The target is a bacterial protein annotated as chromosomal replication initiator DnaA C-terminal domain-containing protein.

Target sequence: MPDIFHAVDSVFGNDPTLARVLKIYLCRQHTVEKLKVIGTNFGISASAVSHACKRVTDRIRINSKLRKKIEKINKKLNRSRSKT

Starting minibinder: SRREVKRIIRELIRVLRRIARENPEAARLIRRFIRKLRRLLRELEAGASDLEVASKALDVALAAVVNLGDPELERILHDAQVLYDELKAEANN

None of these binders has been made or tested, and all structures and effects on binding are predictions.

## Round 1: N67D

Asn67, in the binder's third helix, only grazes the target's Thr17 and Arg20. With N67D, predicted affinity is essentially unchanged, and the starting design remains the parent sequence. The aspartate forms a hydrogen bond to Thr17 and a salt bridge with Arg20. Elsewhere, the binder's Glu74 gains a backbone hydrogen bond to target Ser45, while its Ser55 loses one to target Arg55, so gains and losses may cancel.

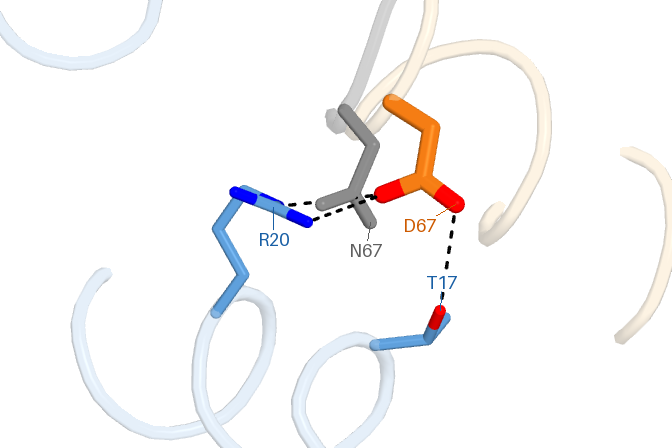
N67D with target Thr17 and Arg20, showing the old side chain in gray, the new one in orange and target residues in blue. Here and below, any dashes link polar atoms that lie close in one sampled model; the text counts only contacts that most of the models share.

## Round 2: S55D

The binder's Ser55, also in helix 3, hydrogen bonds to target Arg55, partly through a backbone contact. S55D scores about level with the parent sequence and is not kept. Aspartate retains the backbone bond and forms salt bridges with target Arg55 and Arg59. However, binder Phe33 loses its packing on target Thr17, and binder Leu62 on target Val21, which may offset the charge pairing.

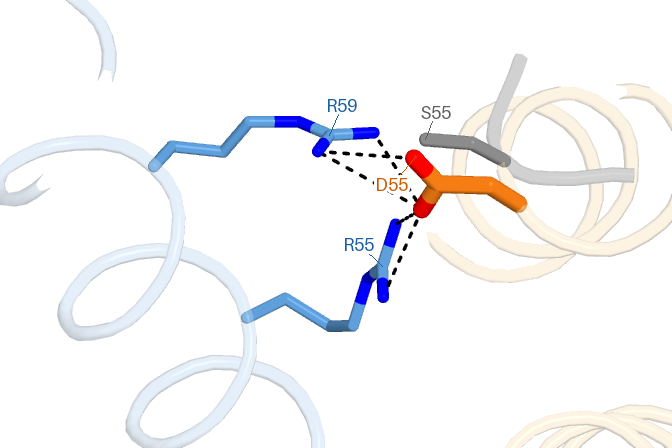
S55D with target Arg55 and Arg59.

## Round 3: L44I

Leu44, in binder helix 2, has no consistent contact with the target. L44I leaves predicted affinity about where it was, and leucine stays. Isoleucine makes no lasting contact either, as might be expected of a conservative substitution away from the interface.

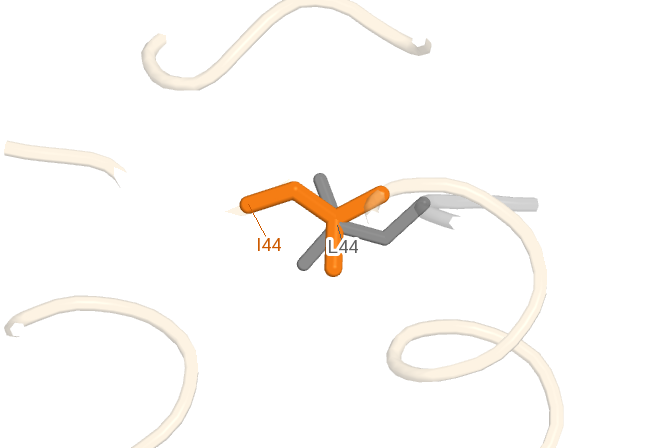
L44I, with no target residue near enough to be shown.

## Round 4: L58A

Leu58, in binder helix 3, rests against target Arg55. With L58A, predicted affinity rises sharply, and this variant becomes the parent sequence.

Alanine still touches Arg55, and the contact changes lie elsewhere. Binder Val65 now packs against target Ile44, Asn67 hydrogen bonds to target Thr17, and Glu74 bonds to the backbone of target Ser45, although Phe33 leaves Thr17. The smaller side chain probably lets the binder settle into a better fit across the whole site.

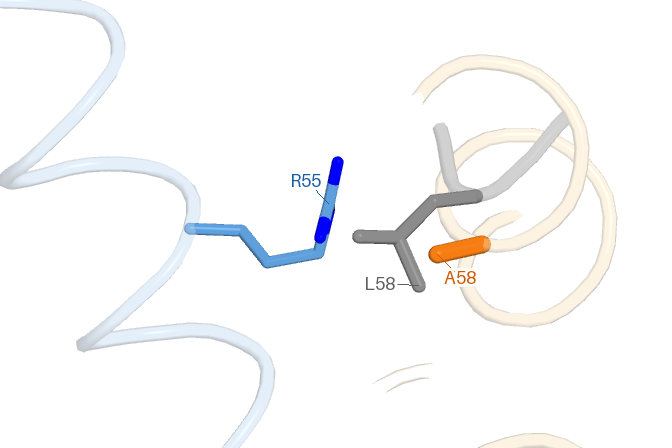
L58A with target Arg55.

## Round 5: Q81F

Gln81, in binder helix 4, lies against target His51 and hydrogen bonds to target Arg55. Q81F scores far below the parent sequence and is discarded. Phenylalanine packs on both residues but cannot replace the hydrogen bond, and the binder's Ser55 and Asn67 each lose a hydrogen bond too. Nonpolar contact appears to be a poor substitute for the amide.

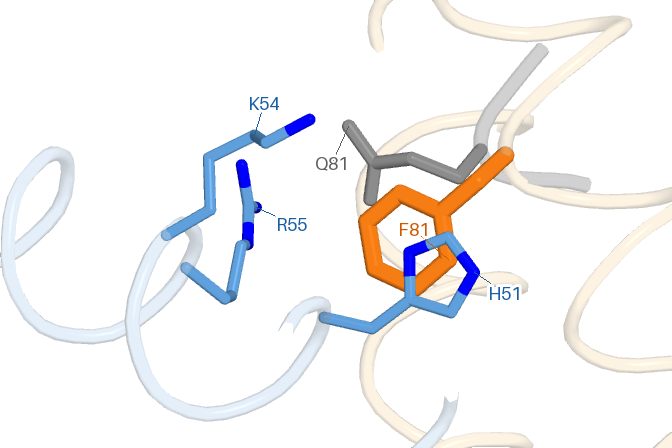
Q81F with target His51, Lys54 and Arg55.

## Round 6: D59E

The binder's Asp59, in helix 3, forms a salt bridge with target Arg55 in the current parent sequence. Predicted affinity falls steeply with D59E, so aspartate stays. Glutamate keeps the bridge and adds packing on Arg55, but binder Asn67 loses its bond to target Thr17. The extra methylene may shift the helix, though the contacts do not fully account for so large a fall.

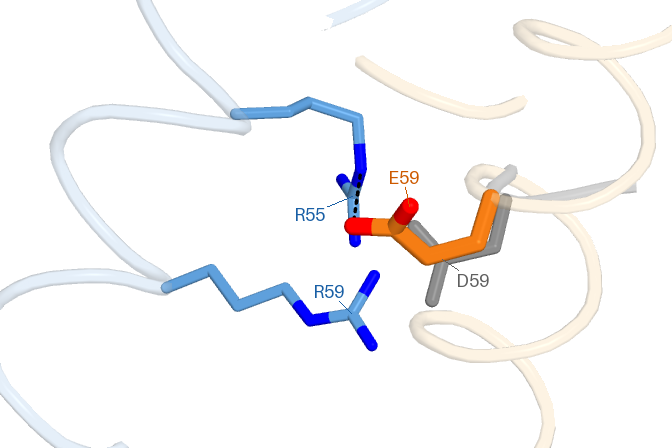
D59E with target Arg55 and Arg59.

## Round 7: L77F

Leu77, in binder helix 4, sits against target His51. L77F brings a large fall in predicted affinity and is set aside. The ring touches both His51 and target Arg55, and binder Gln81 also gains packing on Arg55, while Asn67 exchanges its hydrogen bond to target Thr17 for simple contact. The added bulk plausibly disturbs the fit, despite the new packing.

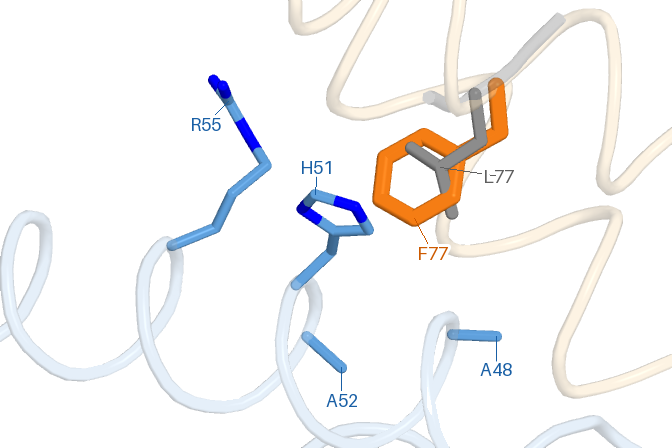
L77F with target Ala48, His51, Ala52 and Arg55.

## Round 8: A58E

The binder's Ala58 touches target Arg55. The A58E variant scores well below the parent sequence, which keeps its alanine. No reliable bound arrangement emerges, so the new contacts are unknown. Glutamate could in principle pair with arginine, but both it and leucine fare much worse than alanine, suggesting that space is limited here.

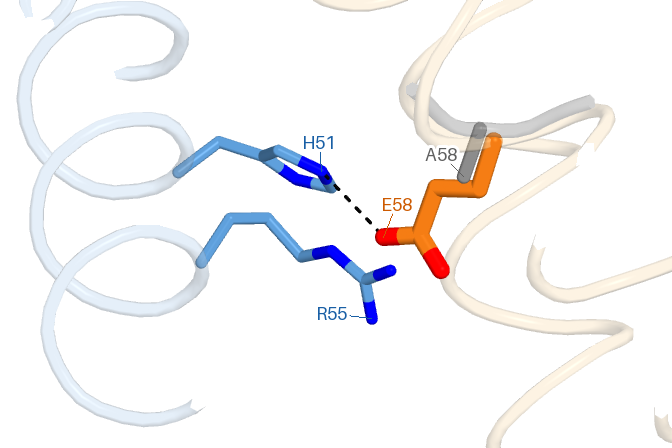
A58E with target His51 and Arg55.

## Round 9: E74S

Glu74, in binder helix 4, packs against target Ile44 and Ala48 and hydrogen bonds to both the backbone and side chain of target Ser45. With E74S, predicted affinity falls heavily, and the substitution is dropped. The complex can no longer be modelled with confidence. Serine is probably too short to reach the target loop that glutamate holds.

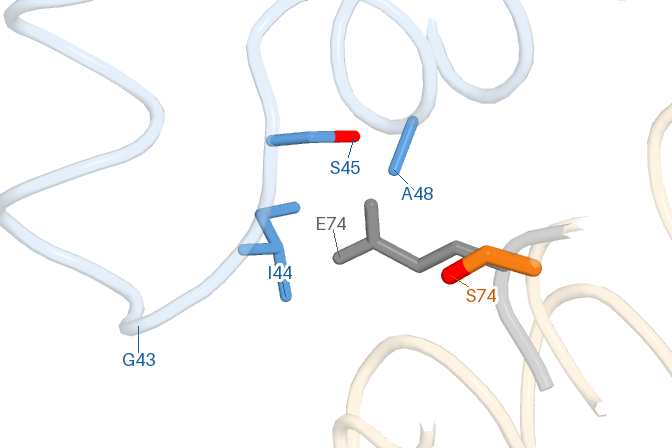
E74S with target Gly43, Ile44, Ser45 and Ala48.

## Round 10: Q81G

Q81G removes the binder side chain that contacts target His51 and Arg55. It scores far below the parent sequence, so glutamine remains. Glycine makes no persistent contact, and the binder's Val65 and Asn67 lose their hold on target Ile44 and Thr17. As with phenylalanine, the missing amide is a likely cause, and glycine may also weaken the helix.

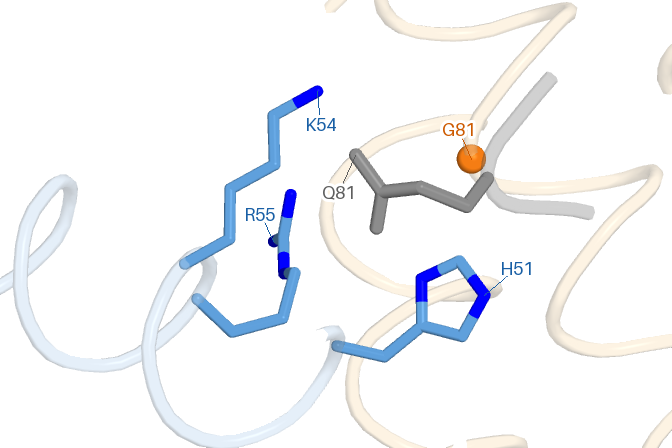
Q81G with target His51, Lys54 and Arg55.

## Round 11: G69F

Gly69, in the loop between binder helices 3 and 4, brushes target Gly43 and Ile44. Predicted affinity falls a long way with G69F, and the parent sequence stands. The binder's placement becomes uncertain. A ring may crowd the target loop, or the binder's turn may need a backbone shape that glycine adopts most easily.

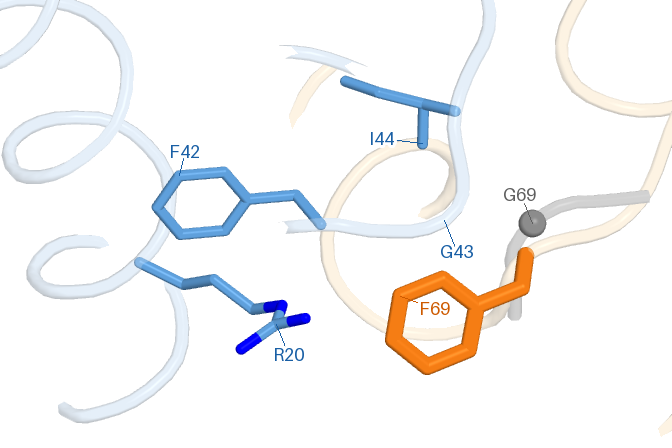
G69F with target Arg20, Phe42, Gly43 and Ile44.

## Round 12: H78Q

His78, in binder helix 4, hydrogen bonds to target His51. H78Q scores much below the parent sequence and is not carried forward. Glutamine hardly reaches His51, and the binder's Val65 and Asn67 again lose their contacts with target Ile44 and Thr17. The rigid imidazole ring seems to position a hydrogen bond that the flexible amide does not reproduce.

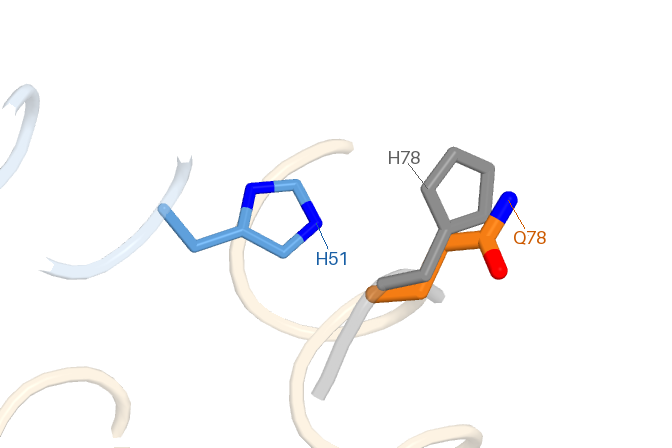
H78Q with target His51.

## Round 13: L62Y

Leu62, in binder helix 3, nestles among target Val21, Ala52 and Arg55. L62Y causes a steep fall in predicted affinity, so leucine is retained. No dependable model of the complex results. Tyrosine is larger and carries a hydroxyl, and probably does not fit this mostly nonpolar space.

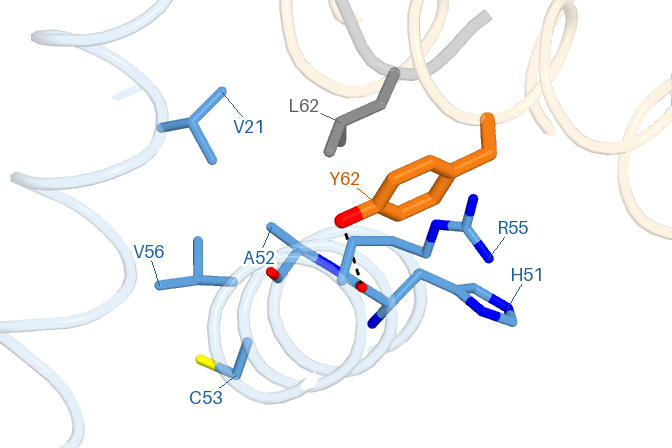
L62Y with target Val21, His51, Ala52, Cys53, Arg55 and Val56.

## Round 14: Q81W

Q81W puts tryptophan in place of the binder glutamine that touches target His51 and bonds to target Arg55. Predicted affinity falls sharply, and the substitution is rejected. The bound arrangement is too uncertain to interpret. Phenylalanine, glycine and tryptophan differ greatly in size, but all lack an amide oxygen, which suggests that accepting a hydrogen bond from Arg55 matters.

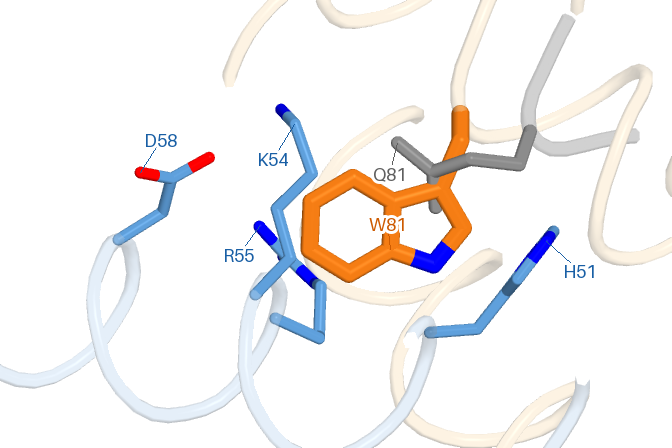
Q81W with target His51, Lys54, Arg55 and Asp58.

## Round 15: V66S

Val66, in binder helix 3, packs against target Arg20, Val21 and Ile24 and shares a backbone hydrogen bond with Arg20. V66S scores far below the parent sequence, and valine stays. Serine preserves the backbone bond but none of the packing. Binder Asn67 now leans on target Thr17 and Arg20, losing its hydrogen bond to Thr17. A small polar side chain likely leaves this hydrophobic patch poorly covered.

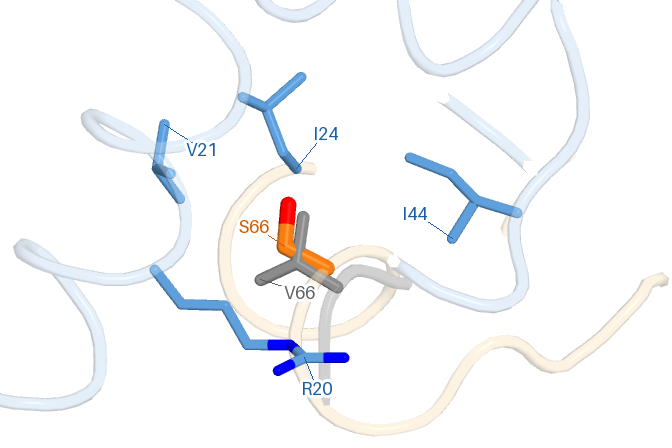
V66S with target Arg20, Val21, Ile24 and Ile44.

## Round 16: S55D

S55D is now made in the Ala58 background, where the binder's Ser55 still hydrogen bonds to target Arg55. Predicted affinity rises, and the variant becomes the parent sequence. Aspartate keeps the backbone bond and forms salt bridges with target Arg55 and Arg59, as in round 2, but this time no contacts are lost elsewhere. The fit allowed by Ala58 may let the charge pairing count, showing how a substitution's effect can depend on its background.

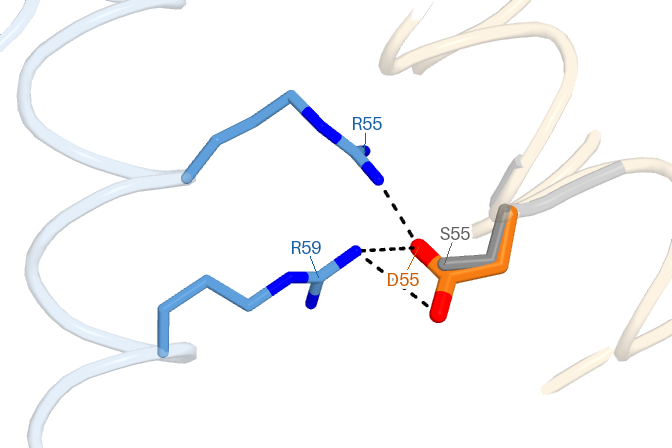
S55D with target Arg55 and Arg59.

## The final design

The best design carries L58A and S55D. It scores far above the starting design, and its interface is predicted with confidence.

Final sequence: SRREVKRIIRELIRVLRRIARENPEAARLIRRFIRKLRRLLRELEAGASDLEVADKAADVALAAVVNLGDPELERILHDAQVLYDELKAEANN

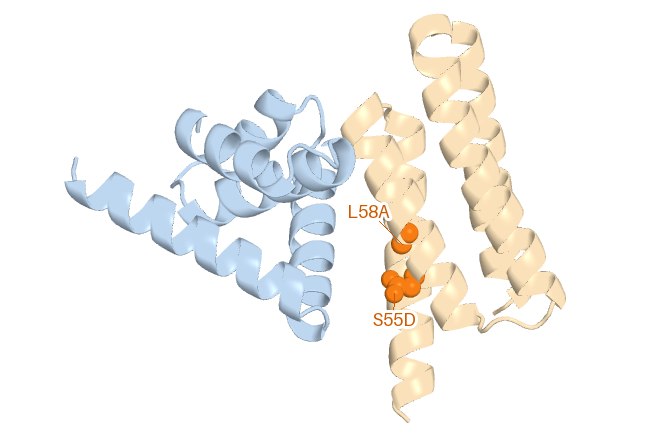
The final complex, with the target in pale blue, the binder in pale orange and the side chains that differ from the start as orange spheres.

## What the target asks of a binder

Binder helices 3 and 4 carry the modelled interface. On helix 3, the predictions favor aspartates at positions 55 and 59, facing target Arg55 and Arg59, with a small alanine at 58. They also favor aliphatic packing, with Leu62 against target Val21, Ala52 and Arg55, and Val66 against target Arg20, Val21 and Ile24. Binder Val65 covers target Ile44, and Asn67 bonds to target Thr17. Both contacts appear with L58A, and the second disappears in many lower-scoring variants, so they may signal a well-seated binder.

On helix 4, the predictions favor precisely placed polar groups: Glu74 for target Ser45, His78 for target His51, and Gln81 for target Arg55, with Leu77 packed against His51. Binder Asp85 adds a salt bridge to target Lys54, although no substitution probes its importance.

The predictions argue against aromatic residues at binder positions 62, 69, 77 and 81, against longer side chains at 58 and 59, and against trimming 66, 74 or 81 to serine or glycine. Added negative charge appears useful only when the surrounding fit is preserved.